# Reshaping a minibinder against a WbqC-like protein

The surface this binder covers is made of a short, hydrophobic strand, two nearby helices and several loops on a WbqC-like family protein from Piscirickettsia salmonis. The binder is a helical protein of 63 residues. Every structure and outcome here is a prediction, and none is a measurement.

Target sequence: MSKIAIMQPYLFPYLGYFQLINLVDIFVFYDDVKYTKSHWYNRNYISENGERSLFTFPVLRNSTSDLIKDIFYSDKLTFYKNKLKKRLKFNYKNNLNIVYDLIDYDINNFNLADYNINTIINISKSFNFTTLFFRSSELSLTAVGRYERIIEICRYFNCNHYANSIGGKNLYDKNKFYDYGLETEFIDCKIDHRFSIIHEIMVFNTSDLIKRVSCEYEIFK

Starting binder: MLYNDEQYEQIFEAFKDDPEFMEKLIELLKNHPEYAKEFAEAAEKFPDYKELAKKFKEIEKEN

The two are predicted to dock like this:
């Protein structure tokens, strides 16, 4: 039976996000839930002078009722992409061209979810992951509520195994999922830092990075 | 649209080379004819995958 994960579409997310993608057969981008400005949708960390440093792609004005799928990056996106590239050239030595191609992924409409989702898919394919990707907004879901929406998505794909990051273990009562016939598991990334995946691509060679996404975590049930 | 053309091409390459992925994808498409239709239409764009497009069309029609 297939495993499924459901997660919001973050900007160049950290290593653990890709560990979760690799763990499952189906990964659903949760793009039809409310956008939260202080999360990782449009910003992340890189290393500058040995320290965490934030980069941000600004978004257009939005309200607390806006869904992630309805958020747009500024029409100055190219300027912020180029600003990031200059910072990367100054601070990193390896695989710059690979990361530049990822950053330069072109979208016609500046849609945040479209950009984030497609870059996550492209990174996942570069790792040779066979995970299949879907968007919750495209599934014609009707359920309301945290558990009910997750259960409906799992039933849509006929999946009995729901995987999440370890942070989700404390947000959900696994016994409630069990009552609906879902087994749960939670992945815990074994790293000391929370840099964007683009940091990992530029710091580690391909074989070490593949090992990190495939092995450097623990699973809790 | 689930994927852009480049992403579909990578999926079709993996389908050809990975029997476990092939089996899982076929199972998914049998349960979701709308995806079988989209995969067929995407495969038709590539000369190397026209026979695969026919397979996806057959899966769509069976449901």
């Amino acid at each position: 039976m297939s495993k499924i994960a459901i997660m919001q579409p973050y900007l160049f997310p950290y290593l653990g996000y890709f560990q979760l993608i690799n763990l499952v057969d189906i990964f659903v981008f949760y793009d039809d839930v409310k956008y939260t400005k202080s999360h990782w949708y449009n910003r992340n960390y890189i290393s500058e002078n040995g320290e965490r440093s934030l980069f941000t792609f600004p978004v257009l004005r939005n309200s607390t009722s806006d869904l992630i799928k309805d958020i747009f990056y500024s029409d100055k996106l190219t300027f912020y992409k180029n600003k990031l590239k200059k910072r990367l050239k100054f601070n990193y030595k390896n695989n710059l061209n690979i990361v530049y191609d990822l950053i330069d992924y072109d979208i016609n409409n500046f849609n945040l979810a479209d950009y984030n989702i497609n870059t996550i898919i492209n990174i996942s394919k570069s790792f040779n992951f066979t995970t299949l990707f879907f968007r919750s907004s495209e599934l014609s879901l009707t359920a309301v509520g945290r558990y009910e929406r997750i259960i409906e998505i799992c039933r849509y794909f006929n999946c009995n195994h729901y995987a999440n990051s370890i942070g989700g273990k404390n947000l959900y009562d696994k016994n409630k999922f069990y009552d609906y016939g879902l087994e749960t598991e939670f992945i815990d990334c074994k790293i000391d830092h929370r840099f964007s995946i683009i940091h990992e691509i530029m710091v580690f060679n391909t074989s070490d990075l593949i090992k990190r996404v495939s092995c450097e975590y623990e699973i809790f049930k | 649209m689930l994927y852009n053309d480049e992403q579909y091409e990578q999926i079709f390459e993996a389908f050809k080379d990975d029997p476990e992925f092939m089996e899982k994808l076929i199972e998914l498409l049998k349960n979701h004819p709308e995806y079988a239709k989209e995969f067929a239409e995407a495969a038709e764009k590539f000369p190397d995958y026209k026979e695969l497009a026919k397979k996806f069309k057959e899966i769509e029609k069976e449901n």

Each mutant is built on and compared with the template, the best design so far. Substitutions always refer to the binder.

## Contacts across the three helices

The first mutant combines A14->L and D17->K in helix 1 with E23->D in helix 2. None of the original residues touches the target steadily. Is predicted binding increased, decreased or unchanged?

Greatly decreased. The model cannot place the mutant reliably, and no lost contact explains why.

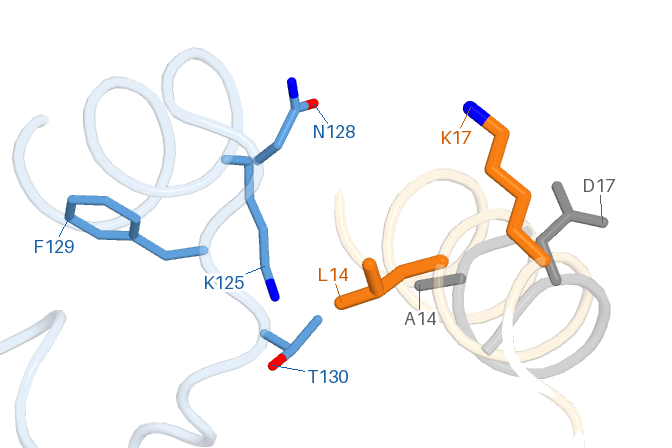
A14->L and D17->K on the template's pose near target K125, N128, F129 and T130, with old side chains gray, new ones orange and target residues blue. In every panel, a dashed line is a polar contact in that particular model; a bond that most other predictions lack is treated as absent in the text.

Y3, in the opening loop, lies against target I121 and F133 and hydrogen-bonds to the F133 backbone. F21, in helix 2, rests on target T130 and L132. What is the predicted effect of Y3->F with F21->L?

Negative, and strongly so. No dependable pose emerges. One substitution removes a hydroxyl and the other a ring, and this mutant alone cannot separate them.

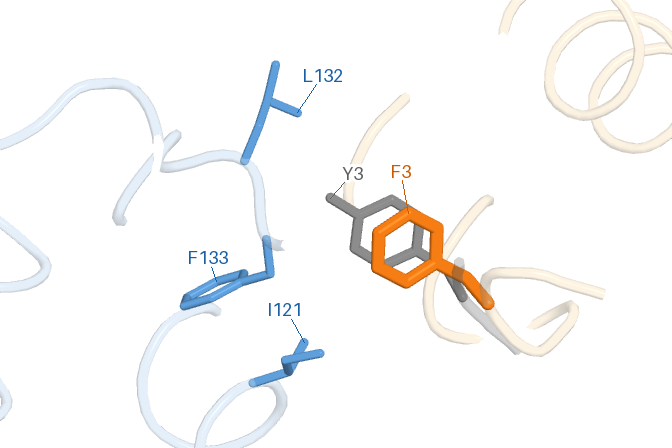
Y3->F on the template's pose, beside target I121, L132 and F133.

I11, in helix 1, only grazes target K125. Y35, in helix 3, contacts target F134 and Y156 and hydrogen-bonds to the latter. Is modelled binding tighter or looser after I11->Y and Y35->M?

Looser, with an uncertain pose. Methionine lacks the ring and hydroxyl that suit this aromatic patch, though the added bulk at position 11 could also be responsible.

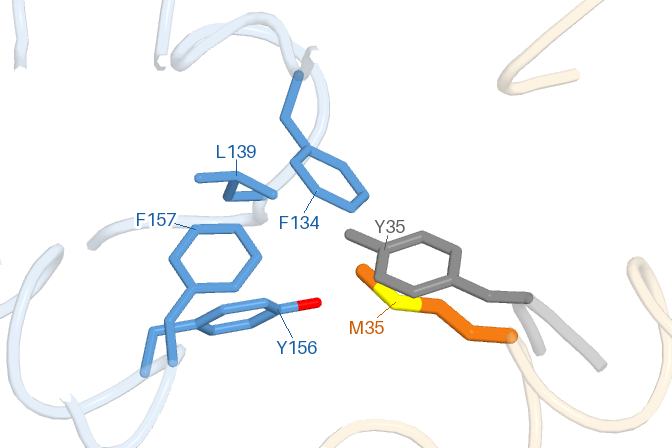
Y35->M near target F134, L139, Y156 and F157.

H32, in the loop after helix 2, leans on target Y156 and hydrogen-bonds to its backbone. Suppose someone claims that H32->V would impair recognition in the model. True?

True, and severely: no convincing pose remains. Valine is short and its side chain cannot hydrogen-bond, so it probably replaces neither role of the histidine ring.

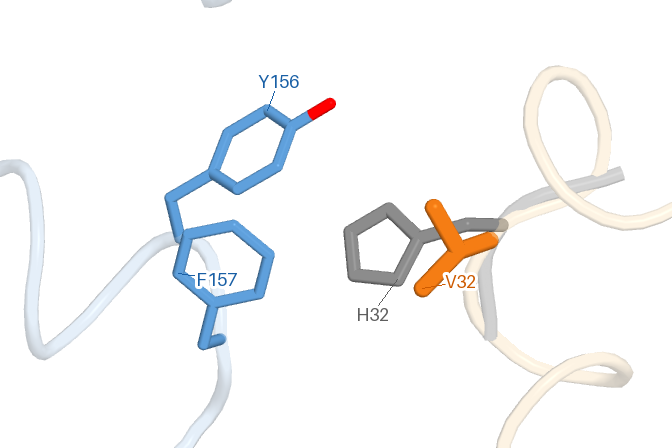
H32->V on the template's pose, next to target Y156 and F157.

Now F21->L is made alone, replacing the ring that rests on target T130 and L132. Does it help or harm predicted binding?

It helps greatly, and this mutant becomes the template. L21 keeps the target T130 contact, while binder F15 now reaches target T130 and L132. Binder K24 shifts its packing from target D25 to M1. The smaller leucine may let F15 settle against the target. The result also points to Y3->F as the costly half of the earlier pair.

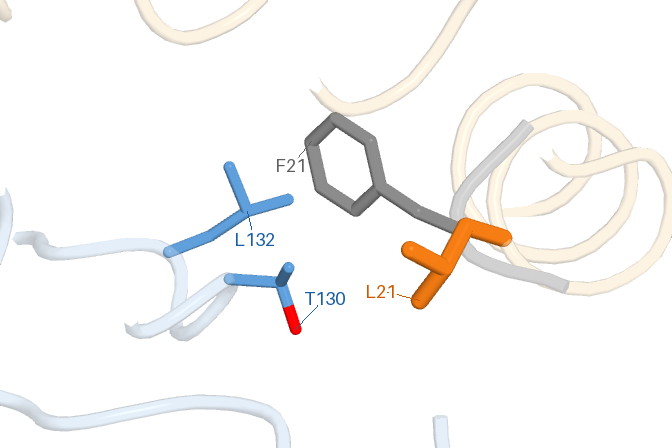
F21->L beside target T130 and L132.

In helix 2, E23 has no steady partner, K24 touches target M1 and forms a salt bridge with D25, and N31 brushes target N158. How would you classify predicted binding after E23->D, K24->R and N31->Q?

Greatly decreased, with no reliable placement. All three preserve charge, so altered length or shape may matter, but the contacts identify no culprit.

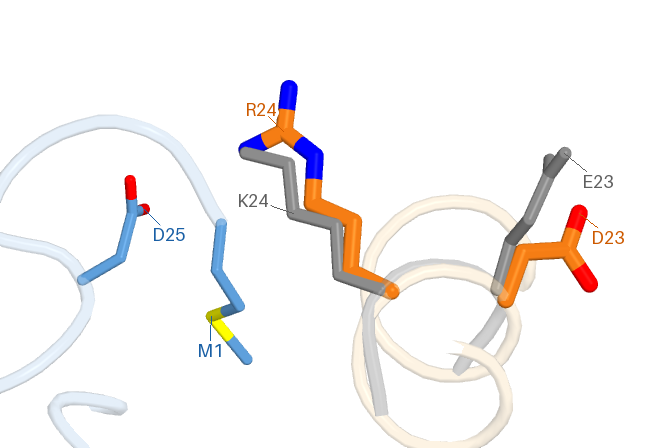
K24->R and E23->D on the template's pose, near target M1 and D25.

## Helix 1 and the opening loop along the strand

In helix 1, Q7 hydrogen-bonds to target N118 and N122 and touches I121, while F15 lies on target T130 and L132. What is the predicted effect of Q7->Y with F15->Y?

Positive, and both pass into the template. The pose shifts. Y7 spreads over target I121, S124, K125, F129 and F133 and hydrogen-bonds to the T131 backbone. Y15 contacts target T130 and bonds to its backbone. Binder L2 and E6 gain packing, while Y3, L21 and L28 lose some. Tyrosine plausibly suits a surface that mixes nonpolar side chains with exposed backbone, though neither substitution can claim the gain alone.

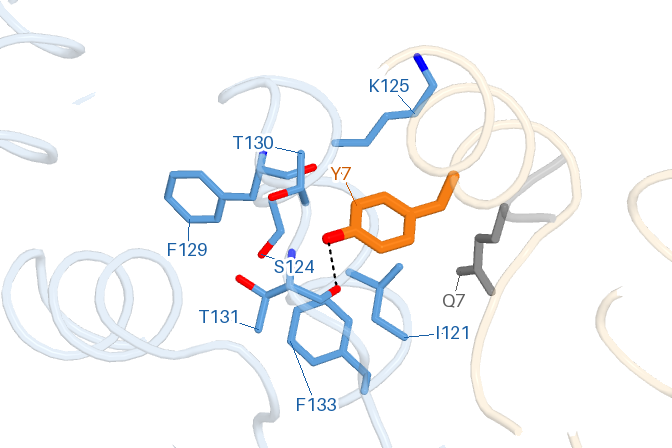
Q7->Y among target I121, S124, K125, F129, T130, T131 and F133.

In the opening loop, L2 contacts target F29, F133, F134 and R135, and Y3 covers target L132 and F133 while keeping its backbone bond. L28, in helix 2, meets target F157. Do you expect tighter or looser binding after L2->K, Y3->F and L28->Y?

Much looser in the model, which cannot settle on a pose. A charge among aromatic rings, a missing hydroxyl and extra bulk could each contribute.

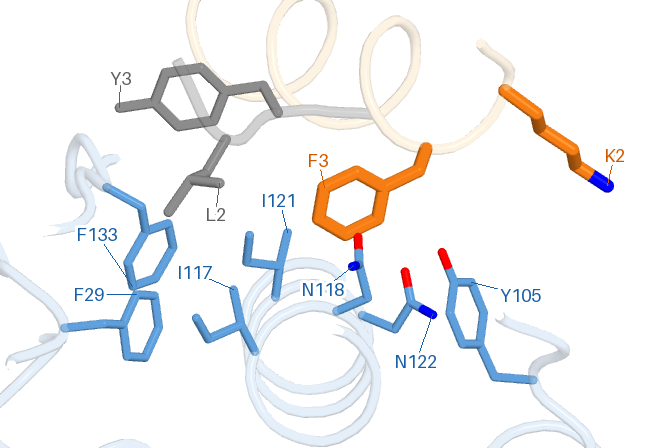
L2->K and Y3->F on the template's pose, with target F29, I121 and F133 among the residues drawn.

Y3->K replaces the ring on target L132 and F133, and K24->E reverses the charge paired with target D25. Is it true that together they would impair predicted recognition?

True, and badly. K3 finds no steady partner. E24 touches target M1 and bonds to its backbone, but the salt bridge is gone. Binder L2 also loses target F133 and F134, and Y15 loses its backbone bond. New contacts from binder M1, N4 and Y7 apparently cannot compensate.

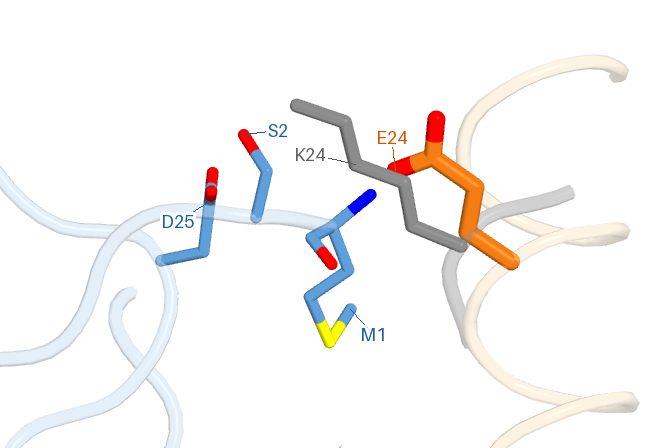
K24->E near target M1, S2 and D25.

Y7 lies between the target's K125 helix and its strand, hydrogen-bonded to the T131 backbone. Plainly put, does Y7->F help or harm modelled binding?

It harms it greatly. The binder docks differently, with F7 against target S2, D25, I26 and L132. Only a hydroxyl has been removed, which suggests that its hydrogen bond holds helix 1 in register.

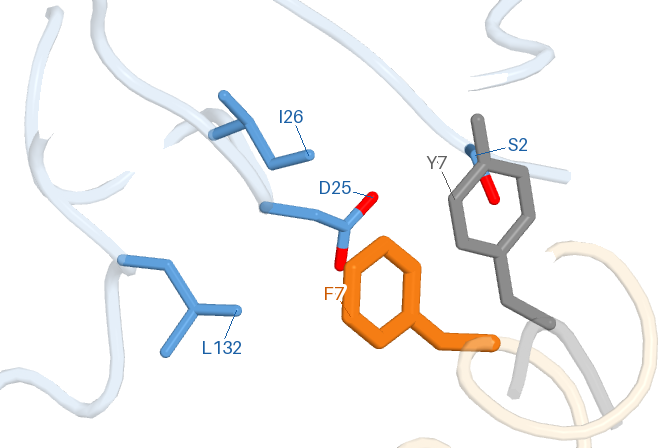
Y7->F with the binders superimposed, near target S2, D25, I26 and L132.

The same Y7->F is now paired with E6->S, which shortens a helix 1 residue resting on target K125. Is predicted binding increased, decreased or unchanged?

Greatly decreased. F7 lands on the same alternative patch, and S6 has no steady contact. Since Y7->F does this by itself, the serine's own effect is unclear.

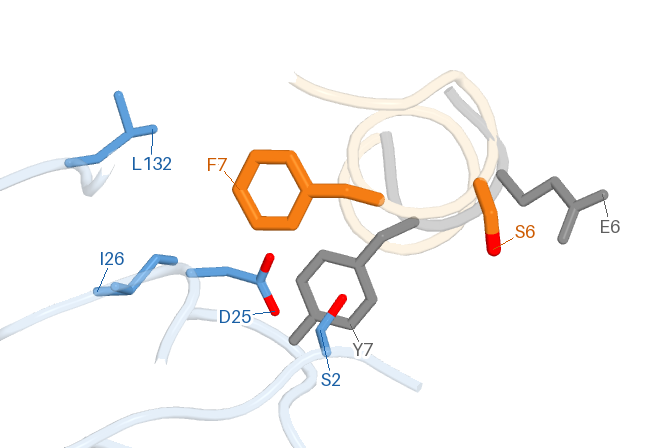
Y7->F and E6->S with the binders superimposed, near target S2, D25, I26 and L132.

Y7 and Y15 hydrogen-bond to the target backbone at T131 and T130 respectively. Q10, also in helix 1, touches target K125 and N128 and bonds to the backbone of K125 and F129. What is the predicted effect of Y7->R, Q10->R and Y15->F?

Negative, by a wide margin. In a different pose, both arginines form salt bridges with target D25, R7 also bonds to target V24 and T130, and F15 meets target F157. The original backbone bonds probably matter more than these replacements.

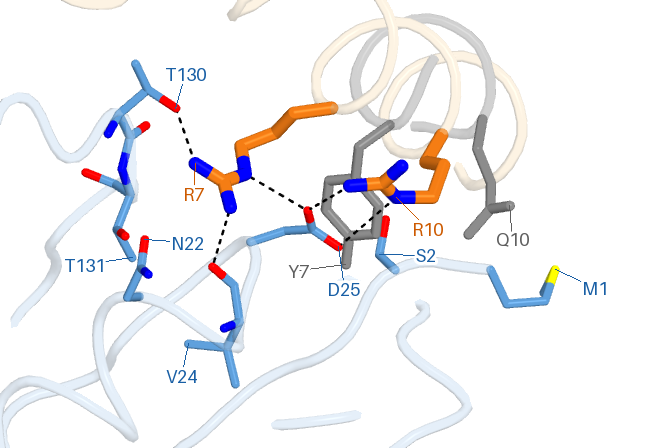
Y7->R and Q10->R with the binders superimposed, near target M1, V24, D25 and T130.

Q10->G removes the side chain beside target K125, N128 and F129, while F39->D replaces a helix 3 ring lying on target L132. Is computed binding tighter or looser?

Far looser, with no trustworthy pose. Glycine tends to destabilize helices, and aspartate puts a charge against a leucine. Either could be enough.

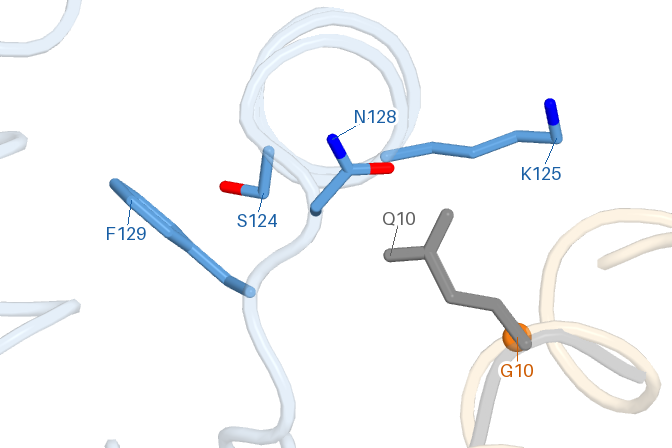
Q10->G on the template's pose, near target S124, K125, N128 and F129.

## Around target K125 and the adjoining loop

A14, in helix 1, now sits against target T130. The claim is that A14->Q would impair predicted recognition. True?

True, and markedly. No reliable pose is found, so the contacts cannot show why the longer, polar side chain fares poorly in this template.

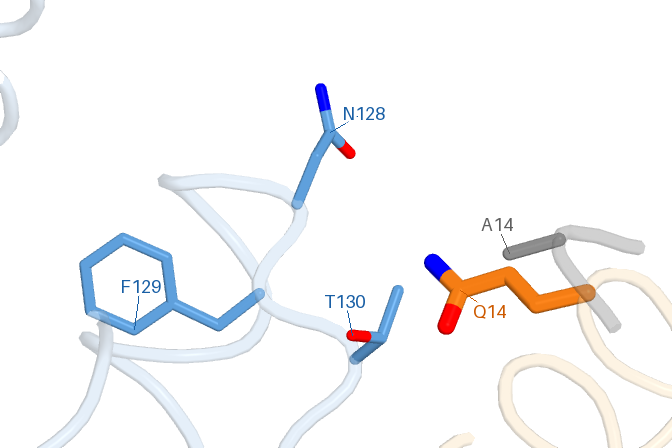
A14->Q beside target N128, F129 and T130.

E6 rests on target K125. Does E6->K help or harm predicted binding?

It harms it greatly, leaving the placement uncertain. Repulsion is the likely reason, since a lysine now faces a lysine where an acid stood.

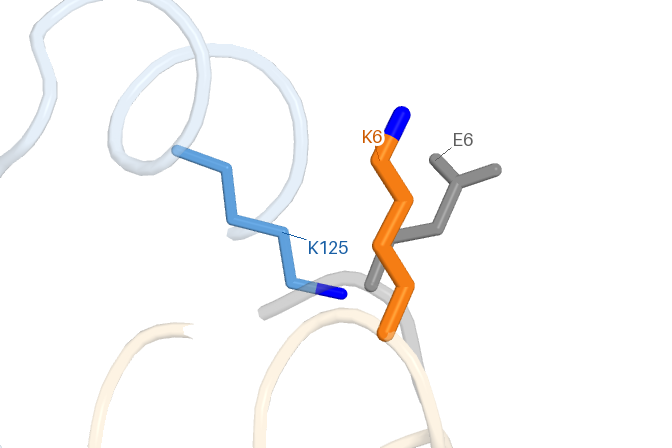
E6->K next to target K125.

Y3->F removes the hydroxyl from the residue bonded to the target F133 backbone, and E6->D shortens the acid on target K125. How would you classify predicted binding?

Greatly decreased. The pose changes, and neither new residue keeps a steady contact. Every mutant carrying Y3->F has fared poorly, which suggests that the hydroxyl matters, though aspartate may also be too short at position 6.

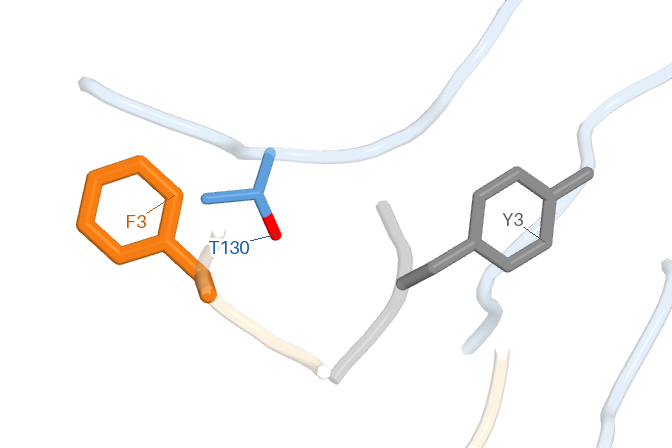
Y3->F with the binders superimposed, near target T130.

N4, in the opening loop, hydrogen-bonds to target N122. In helix 1, A14 touches target T130 and D17 has no steady partner. What is the predicted effect of N4->D, A14->Q and D17->N?

Positive, and all three are kept. D4 forms a salt bridge with target K125. Q14 still contacts target T130 and adds a hydrogen bond to the N128 backbone, while N17 stays clear of the interface. Binder K24 regains packing on target D25, and L2 and I11 lose some contacts. Because A14->Q alone does badly, its value evidently depends on one or both companions. The new salt bridge may steady a pose that glutamine can use.

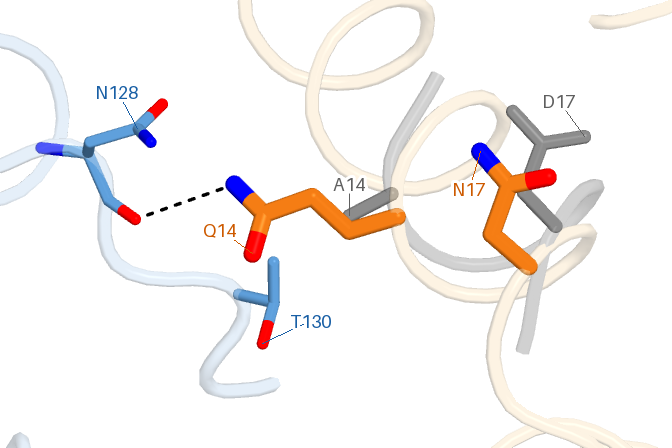
A14->Q and D17->N near target N128 and T130.

## What this surface asks of a binder

That last mutant is the best overall, predicted to bind far better than the starting design. It carries N4->D, Q7->Y, A14->Q, F15->Y, D17->N and F21->L, and its interface is modelled with confidence.

Final binder: MLYDDEYYEQIFEQYKNDPELMEKLIELLKNHPEYAKEFAEAAEKFPDYKELAKKFKEIEKEN

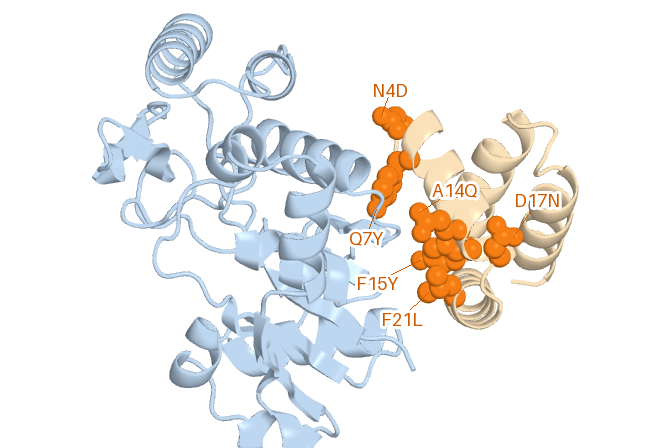
The final complex, with the target pale blue, the binder pale orange and side chains that differ from the start as orange spheres.

The predictions favor a binder that hydrogen-bonds to the target backbone from K125 to F133 while covering the nearby nonpolar side chains. Tyrosines at binder positions 3, 7 and 15 do both, with the clearest evidence at 7. Glutamines at 10 and 14 add backbone bonds, although Q14 is favored only alongside D4 and N17. Acids at 4 and 6 complement target K125, and lysine at 24 pairs with target D25.

Elsewhere, the predictions favor keeping binder L2 and L28 on target F134, I11 and F39 on target L132, and H32, E34 and Y35 around target Y156. Of these, only H32 is tested alone. At position 21, leucine is preferred to phenylalanine.

They disfavor removing the hydroxyl at 7 and probably at 3, placing lysine at 6, and putting valine at 32. On weaker evidence from combined substitutions, they also discourage charges at the nonpolar contacts and glycine at position 10.